# A nanobody against a Pedobacter molybdopterin-binding protein

The starting design is a nanobody of 118 residues, modelled with its CDR2 loop against a helix of the target and its CDR3 along the loop that follows that helix. The target is a molybdopterin-binding protein from an unclassified Pedobacter, or possibly one domain of it.

Target sequence: MKYLFAIFILCGMNSQAQESKQFTIEGDVKQKLTINLASLSNYKKVSIDSITILNHLLQRKSSIKNIKGVPLKEILSQVEINESSPKKLSEYYLVCSATDNYKVVFSWNEVFNAKSENNILILTDFVADPEKAEKGNIAMIATTDVATGRRFVKGLNKISIHKVN

Starting nanobody: QVQLQESGGGLVQAGGSLRLSCAASGYTVSDYYNGWYRQAPGKEREFVAAILLFGSTNYADSVKGRFTISRDNAKNTVYLQMNSLKPEDTAVYYCAARLGGSALLKYWGQGTQVTVSS

Folding the sequences together gives this model.
């Protein structure tokens, strides 16, 4: 009866989304960047008391509280996009991927040409359940979305920057 | 018509201090990635310090704890406070700016000489 141990290890590794301790920024950029928890601690952060999580049908599912995050705009300001014409930046978008291959899309304009500076946050600290705090798992949320759950990315591991065809 | 004008360079004794200024026009400094670079004779231009859109800062290891980048948004000016200067800090210092998360287009100042005598 030694087969249960091997099955449990394989299922455990494949069926459990790993917490993200870092993410990469890549794609049509001059240099790939790696952002980890240590480097995130060096960025200016914002605090938000709470955000209600609405699903894709606008039903309230939960809230997150005691939120600390870095504006995505701050992190991405370091990025040099492989584009010679600033006017063409409106043709660019970001694919943000989780460790479990969940993906969301933002335009360059949503990051750099929005009226709200805190509209997209990289989160390192929040409380999703009043009894539990979320640490060591990098997440992303669009704070100005109506259906906030649509672009709530837990376990963020990659941001890939591309130009539309 | 982006223009960057450095000032504050000069000759200083080892252990001394200088403050470099980069007066910017044609853009708002808080909308841009602003940095300081330096080039010593016979060496390639190297990164010194940067200040990001929301005020986060980055430094080269060789200057951490001695140099401080800052900005004054009302004066549209970026500063580099250089303390505990060493002869190895002798270089032409350049300020540079680019739109955050932008294309490869960078703007450079003309440079200011910093000379640290032993």
């Amino acid at each position: 009866m030694k087969y249960l141990f091997a099955i449990f290890i394989l299922c455990g590794m494949n069926s459990q989304a790993q917490e993200s301790k870092q993410f990469t920024i890549e794609g049509d950029v001059k240099q790939k960047l790696t952002i980890n928890l240590a480097s995130l601690s060096n960025y200016k952060k914002v605090s938000i008391d709470s955000i209600t999580i609405l699903n894709h049908l606008l039903q309230r599912k939960s809230s997150i509280k005691n939120i600390k995050g870095v504006p995505l705009k701050e992190i991405l300001s370091q990025v040099e996009i492989n584009e010679s014409s600033p006017k063409k930046l409106s043709e660019y978008y970001l694919v943000c991927s989780a460790t479990d291959n969940y993906k969301v899309v933002f335009s360059w304009n949503e990051v750099f040409n929005a009226k709200s500076e805190n509209n997209i946050l990289i989160l390192t600290d929040f409380v999703a359940d009043p009894e539990k705090a979320e640490k060591g798992n990098i997440a992303m949320i669009a704070t100005t979305d109506v259906a906030t759950g649509r672009r709530f990315v837990k376990g963020l591991n990659k941001i890939s920057i591309h130009k539309v065809n | 018509q982006v223009q960057l004008q450095e000032s504050g360079g000069g000759l200083v004794q080892a252990g001394g201090s200088l403050r470099l200024s980069c007066a910017a026009s044609g853009y708002t400094v808080s909308d841009y990635y602003n940095g300081w670079y330096r080039q010593a004779p016979g060496k390639e231009r190297e990164f010194v310090a940067a200040i990001l859109l929301f005020g986060s800062t980055n430094y080269a290891d060789s200057v951490k704890g001695r140099f401080t980048i800052s900005r004054d948004n009302a004066k549209n000016t970026v500063y580099l406070q250089m303390n505990s200067l060493k002869p190895e800090d002798t270089a032409v210092y350049y300020c540079a700016a680019r739109l955050g998360g932008s294309a490869l287009l960078k703007y450079w100042g003309q440079g200011t000489q910093v000379t640290v005598s032993s």

Residues are numbered sequentially along each chain, not by an antibody scheme. CDR2 gathers around the target's Glu74, forming hydrogen bonds to it, while the nanobody's Tyr33 in CDR1 rests against target Gln78. From CDR3, Arg98 and Lys106 form salt bridges with target Glu80.

Every structure and effect described here is a computer prediction, not a measurement. Each mutant is compared with the parent sequence, meaning the best design up to that point, and all changes are in the nanobody.

## Individual contacts in CDR2 and CDR3

The first change is Arg98Ser. Besides pairing with target Glu80, this CDR3 arginine hydrogen-bonds to the backbone of Ser77, Gln78 and Val79, where the helix ends. The mutant ranks far worse, and no reliable complex is predicted. Serine is short and uncharged, so it probably cannot replace a side chain that reaches both a carboxylate and the backbone nearby.

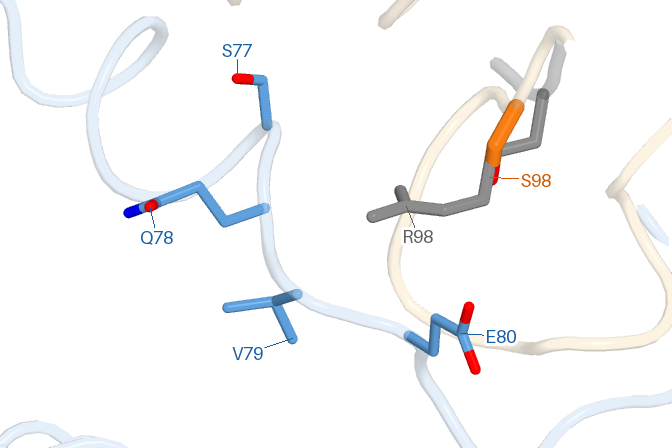
Arg98Ser on the parent's pose near target Ser77, Gln78, Val79 and Glu80, with the old side chain gray, the new one orange and target residues blue. Each close-up shows one of several predicted models, with close polar atoms joined by dashes; some don't hold up in repeat predictions, and the text doesn't count them.

Gly55Glu alters a CDR2 residue whose backbone hydrogen-bonds to target Glu74. It ranks far worse, leaving the nanobody without a convincing placement. A side chain may strain a turn suited to glycine, and this one would also bring negative charge close to Glu74.

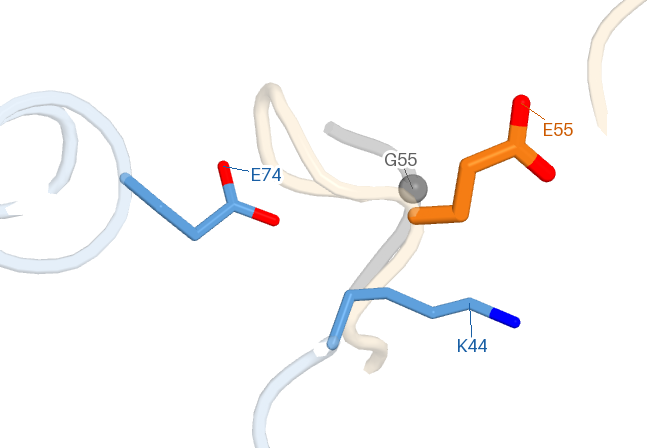
Gly55Glu, overlaid on the parent's pose beside target Lys44 and Glu74.

Next door is Ser56Leu. The serine nestles against target Tyr43, bonds to the backbone of Lys44, and holds Glu74 through both its hydroxyl and its own backbone. The ranking falls a long way, and the pose becomes uncertain. Leucine has no hydroxyl and takes more room, a likely mismatch for this close polar network.

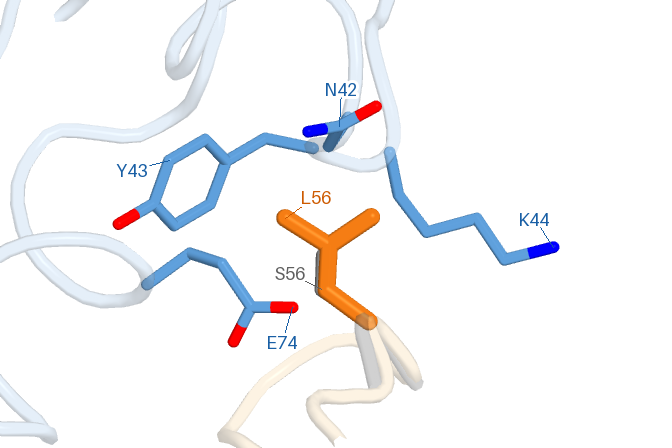
Ser56Leu, overlaid among target Asn42, Tyr43, Lys44 and Glu74.

At the tip of CDR3, Gly101Tyr replaces a glycine whose backbone hydrogen-bonds to target Trp108. This mutant ranks far worse, with no dependable pose. The contacts do not explain why, and one substitution cannot separate the effects of the ring, its hydroxyl and the lost flexibility.

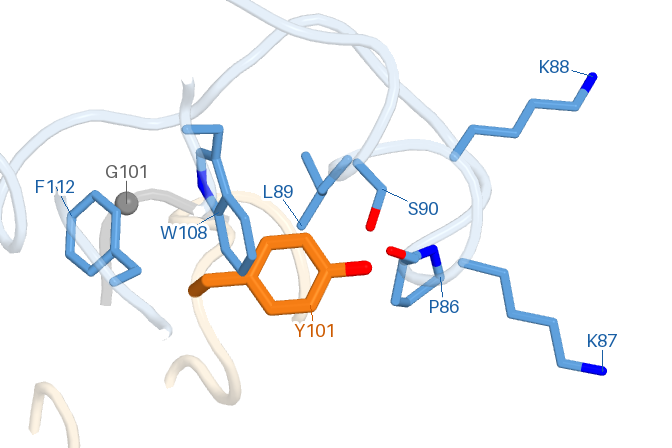
Gly101Tyr, overlaid near target Pro86, Leu89, Trp108 and Phe112.

Ser56Trp returns to the serine that links target Lys44 and Glu74. The result is a far worse ranking and no settled arrangement of the chains. As with leucine, extra hydrophobic surface seems unable to make up for a small, well-placed hydroxyl.

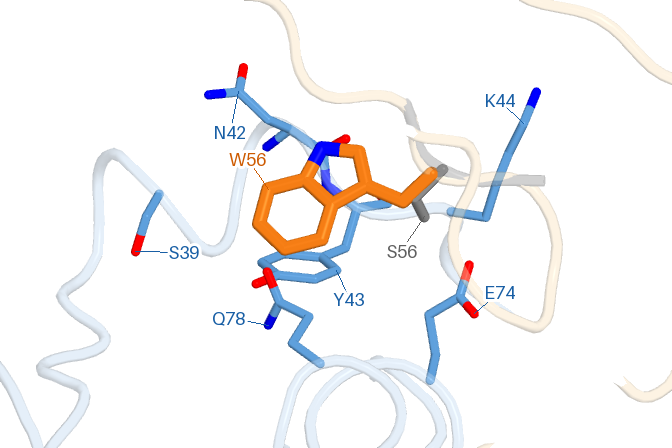
Ser56Trp, overlaid near target Tyr43, Lys44, Glu74 and Gln78.

## Across the helix and its adjoining loop

Phe54Arg/Ser56Ile/Gly101Tyr/Leu104Phe changes both main loops. Phe54 lies against target Pro71, Lys73, Glu74 and Glu117, and Leu104 touches Lys30, while Ser56 and Gly101 bond to Glu74 and Trp108 respectively. The mutant ranks far worse and cannot be placed reliably. It includes Gly101Tyr, already costly alone, and removes the Ser56 hydroxyl, so it says little about the other two changes.

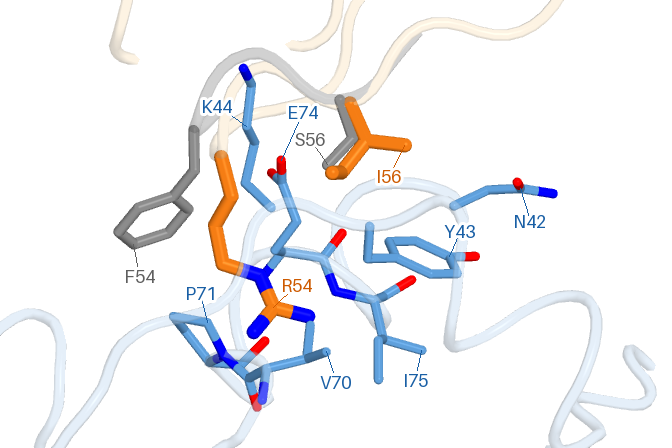
Phe54Arg and Ser56Ile, overlaid near target Tyr43, Lys44, Pro71 and Glu74.

Tyr33Arg/Gly55Lys/Lys106Asn takes one residue from each CDR: the tyrosine on target Gln78, the glycine bonded to Glu74 and the lysine paired with Glu80. Its ranking is far worse, with no clear pose. A positive side chain at position 55 evidently does not rescue this combination, which might reflect a need for glycine there, though the lost ring or salt bridge could also be responsible.

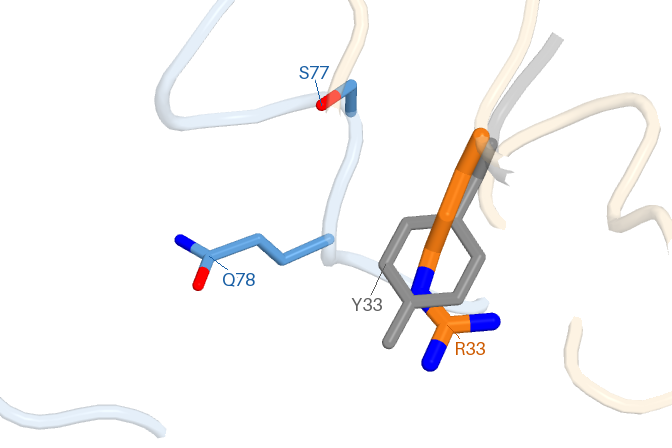
Tyr33Arg, overlaid beside target Ser77 and Gln78.

In Leu53Ile/Phe54Gly/Ser102Leu/Leu104Gly, the first two changes affect residues that cover target Lys73 and bond to Glu74 through their backbones. Ser102 pairs backbone to backbone with target Ile81, and Leu104 touches Lys30. This one ranks far worse, and the prediction finds no trustworthy complex. Two glycines strip away contact surface and may loosen both loops, but no single change can be blamed.

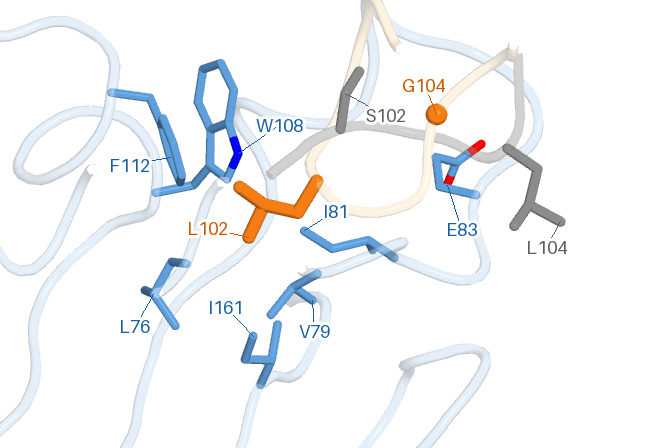
Ser102Leu and Leu104Gly, overlaid near target Val79, Ile81, Glu83 and Trp108.

Phe54Tyr/Asn58Leu/Ser102Leu/Ala103Gly again involves the ring beside target Pro71 and the serine paired with Ile81. Asn58 hydrogen-bonds to target Gln78, and Ala103 touches Glu83. The mutant ranks better and becomes the parent sequence.

Leu102 keeps the backbone bond to Ile81 and now contacts target Val79, Ile81, Trp108, Phe112 and Ile161, a hydrophobic pocket. Gly103 gains a backbone bond to Val79, and the nanobody's Leu104 and Leu105 reach target Leu89 and Pro86. In CDR2, Tyr54 keeps most of the old ring's contacts, and Leu58 lies against Tyr43 and Gln78. Meanwhile, Leu52 loses touch with target Gln78, and Arg98 gives up its bond to Ser77. Burying leucine in the pocket is a plausible source of the gain, but the changes come together, and Ser102Leu was also in the previous mutant.

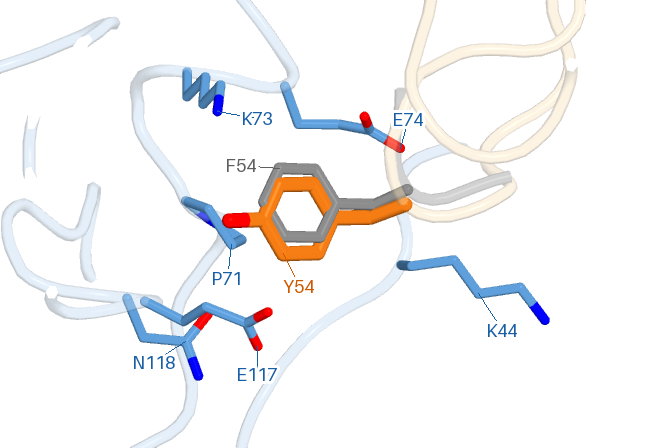
Phe54Tyr near target Pro71, Lys73, Glu74 and Glu117.

## The shape of CDR2 and its partners in CDR3

Leu52Ile changes only the branching of a side chain that rests on target Tyr43 and Glu74. It ranks far worse than the new parent, and the pose is no longer dependable. The contacts offer no clear explanation, although branching closer to the backbone could disturb the CDR2 turn.

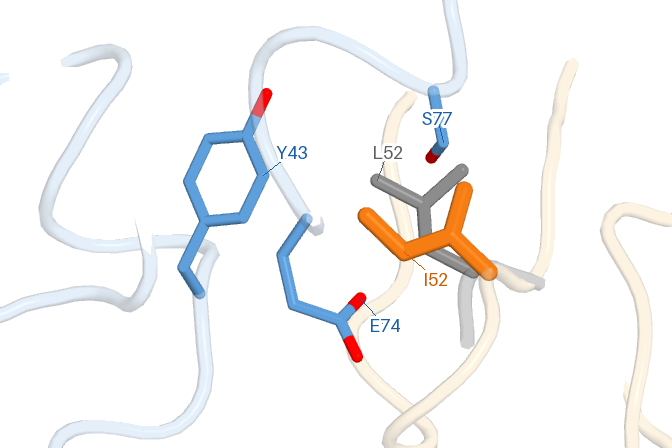
Leu52Ile beside target Tyr43, Glu74 and Ser77.

Leu53Ile/Tyr54Gly/Gly101Tyr/Leu102Ala alters the CDR2 pair covering target Lys73, a glycine that now only grazes Leu89, Trp108 and Phe112, and the leucine in the pocket. The ranking is far worse, with no credible placement. Shrinking positions 54 and 102 would remove packing from both main patches, though the other changes may contribute.

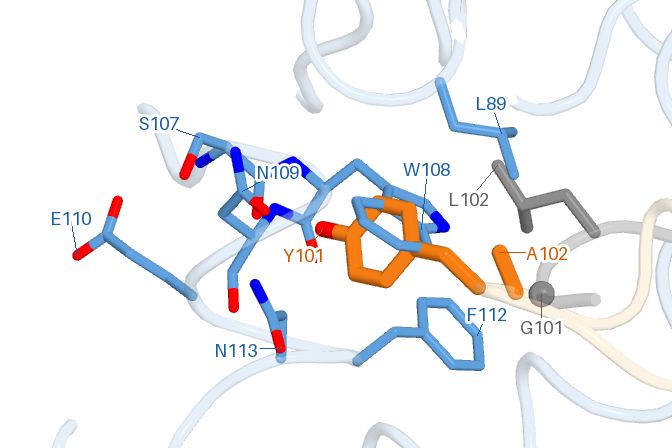
Leu102Ala and Gly101Tyr, overlaid near target Leu89, Trp108 and Phe112.

Then comes Leu52Pro/Tyr54Pro/Leu104Asp. Leu52 and Tyr54 both contact target Glu74, the tyrosine also through its backbone, while Leu104 now lies along Glu83, Ser85, Pro86 and Leu89. The mutant ranks far worse and has no well-defined pose. Proline lacks a backbone NH to donate to a carboxylate and may reshape CDR2, and aspartate could be repelled by Glu83.

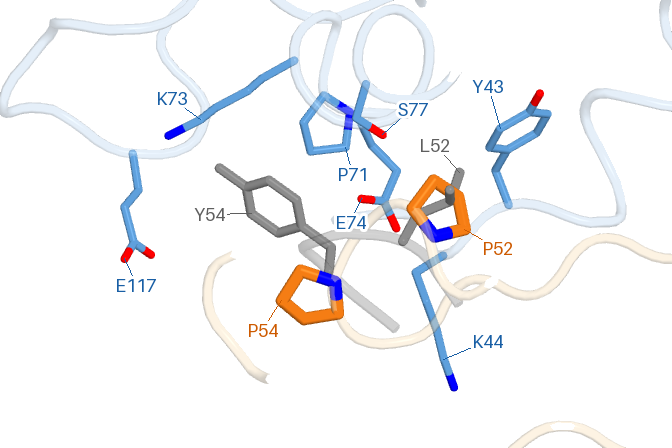
Tyr54Pro and Leu52Pro, overlaid near target Tyr43, Pro71, Lys73 and Glu74.

Ser56His/Leu58Trp/Gly103Phe/Lys106Leu replaces the serine holding target Glu74, the leucine on Tyr43 and Gln78, and the glycine bonded to Val79. Lys106 pairs with target Glu80 but also sits near the like charge of Lys30. This combination ranks far worse, without a reliable complex. Crowding from the new rings is a possible cause, as is losing the hydroxyl or the salt bridge.

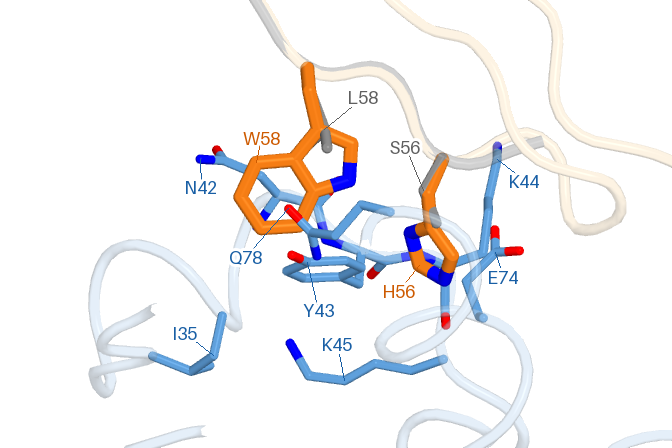
Ser56His and Leu58Trp, overlaid near target Tyr43, Lys44, Glu74 and Gln78.

## The tip of CDR3

Gly100Pro changes a residue with no consistent target contact. The mutant ranks about the same, so the parent sequence is kept. Proline touches target Phe112, Arg98 regains its bond to Ser77, and Lys106 is no longer close to Lys30, but Gly103 loses its bond to Val79. These shifts may roughly cancel.

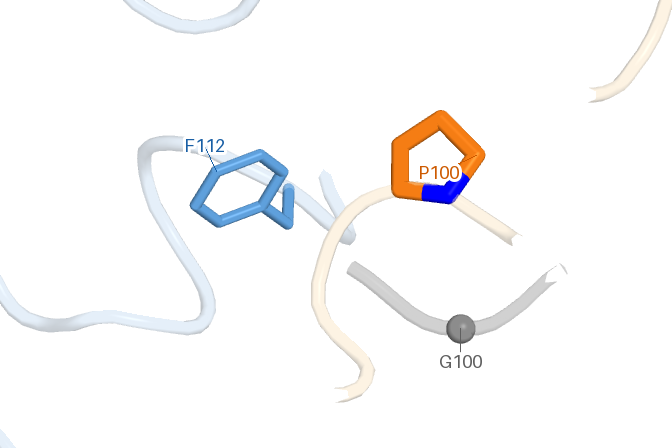
Gly100Pro beside target Phe112, with the parent laid onto the mutant's pose.

Gly100Pro/Gly101Phe/Leu105Lys combines that change with two others, at the glycine skimming target Leu89, Trp108 and Phe112 and at the leucine touching Pro86. It ranks better, and all three changes pass into the parent sequence.

Phe101 now occupies the pocket, contacting target Val79, Ile81, Leu89, Trp108, Phe112 and Ile161 and pairing its backbone with Val79 and Ile81. Leu102 relinquishes its contacts with those last two residues. Pro100 rests on target Ser77 and Phe112, and Lys105 has no steady partner. Elsewhere, the nanobody's Tyr54, Arg98 and Leu99 gain contacts with Glu117, Ser77 and Pro86 respectively.

Since proline alone made little difference, the ring is the likeliest contributor, though it is not isolated here. Position 101 can therefore take an aromatic side chain. Tyrosine may have fared differently because its hydroxyl is hard to bury, or because its neighbors in the loop were different.

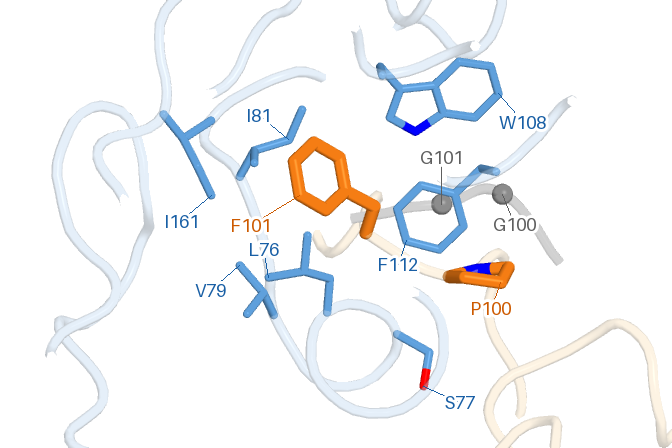
Gly101Phe and Gly100Pro among target Ser77, Val79, Ile81, Trp108, Phe112 and Ile161.

Leu52Lys/Ser56Gly/Phe101Ala/Leu104Ala changes two CDR2 residues on target Tyr43 and Glu74, the ring in the pocket, and a leucine now touching Lys30 and the stretch from Asn82 to Ser84. The outcome is a far worse ranking, with the pose in doubt. Alanine would leave the pocket largely empty while glycine removes the Ser56 hydroxyl, so both anchors probably suffer.

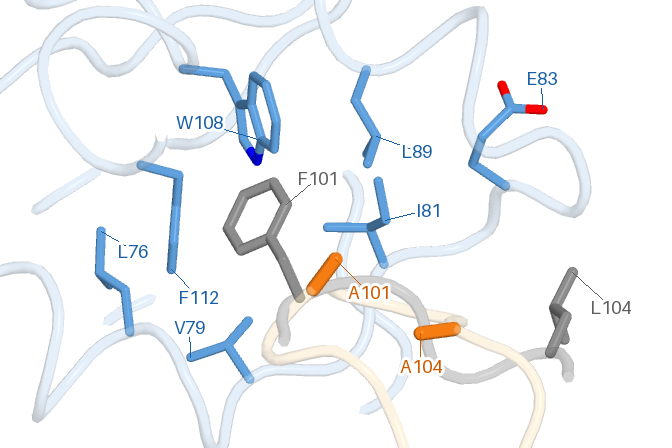
Phe101Ala and Leu104Ala, overlaid near target Val79, Ile81, Glu83, Leu89 and Trp108.

Phe101Trp, on its own, changes the ring seated among target Val79, Ile81, Leu89, Trp108, Phe112 and Ile161. The mutant ranks better and takes over as the parent sequence. Tryptophan keeps those contacts and the backbone pairing, extends to target Leu76, Tyr92 and Leu94, and hydrogen-bonds to the backbone of Leu76. Nearby, Lys105 gains contact with target Ser84, while Leu99 and Leu102 lose Pro86 and Glu83 respectively. The indole probably fills the pocket more completely while finding a partner for its polar NH.

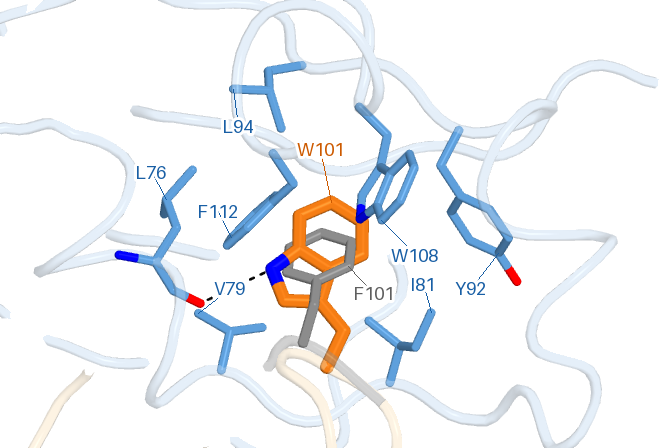
Phe101Trp among target Leu76, Val79, Ile81, Tyr92, Leu94, Trp108 and Phe112.

## CDR1 and CDR2 along the helix

In Tyr33Asp/Tyr54His/Leu58Phe, the residues at 33 and 58 both rest on target Gln78. Tyr54 covers Pro71, Lys73 and Glu74 and hydrogen-bonds to the backbone of Glu117. The mutant ranks far worse, with no convincing pose. Aspartate gives up an aromatic surface, histidine may fall short of Glu117, and phenylalanine may crowd Gln78, but their effects cannot be separated.

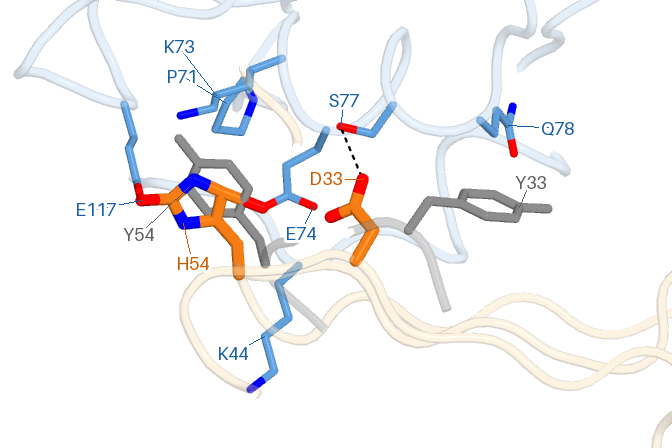
Tyr54His and Tyr33Asp near target Pro71, Lys73, Glu74, Gln78 and Glu117.

## The whole interface

The best design overall is the Phe101Trp mutant, which ranks far better than the start and has a confidently predicted interface. Relative to the starting design, it carries Phe54Tyr/Asn58Leu/Gly100Pro/Gly101Trp/Ser102Leu/Ala103Gly/Leu105Lys.

Final nanobody: QVQLQESGGGLVQAGGSLRLSCAASGYTVSDYYNGWYRQAPGKEREFVAAILLYGSTLYADSVKGRFTISRDNAKNTVYLQMNSLKPEDTAVYYCAARLPWLGLKKYWGQGTQVTVSS

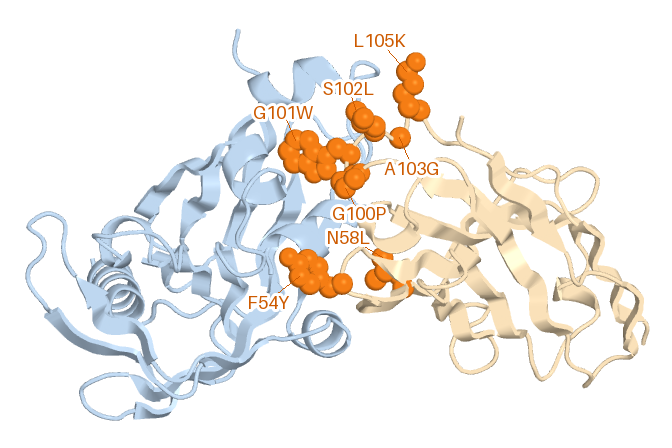
The final complex, with the target pale blue, the nanobody pale orange and side chains that differ from the start as orange spheres.

The predictions favor a binder that holds this target in three places. Around target Glu74, they favor a closely fitted CDR2 with leucine at 52, glycine at 55 and serine at 56, each supported by single changes, and a phenylalanine or tyrosine ring at 54. At the end of the helix, they favor arginine at 98, reaching both the target backbone and Glu80. In the hydrophobic pocket lined by target Val79, Ile81, Trp108 and Phe112, they favor tryptophan at 101 over phenylalanine, with its backbone paired to the target's loop.

The nanobody's Tyr33, Leu53, Leu58, Leu102, Leu104 and Lys106 supply supporting contacts, but their individual worth is untested. The predictions argue against shortening Arg98, enlarging Gly55 or Ser56, or swapping Leu52 even for isoleucine. Tyrosine at 101 fares poorly in every setting tried, as do combinations that strip side chains from the helix face and CDR3 together.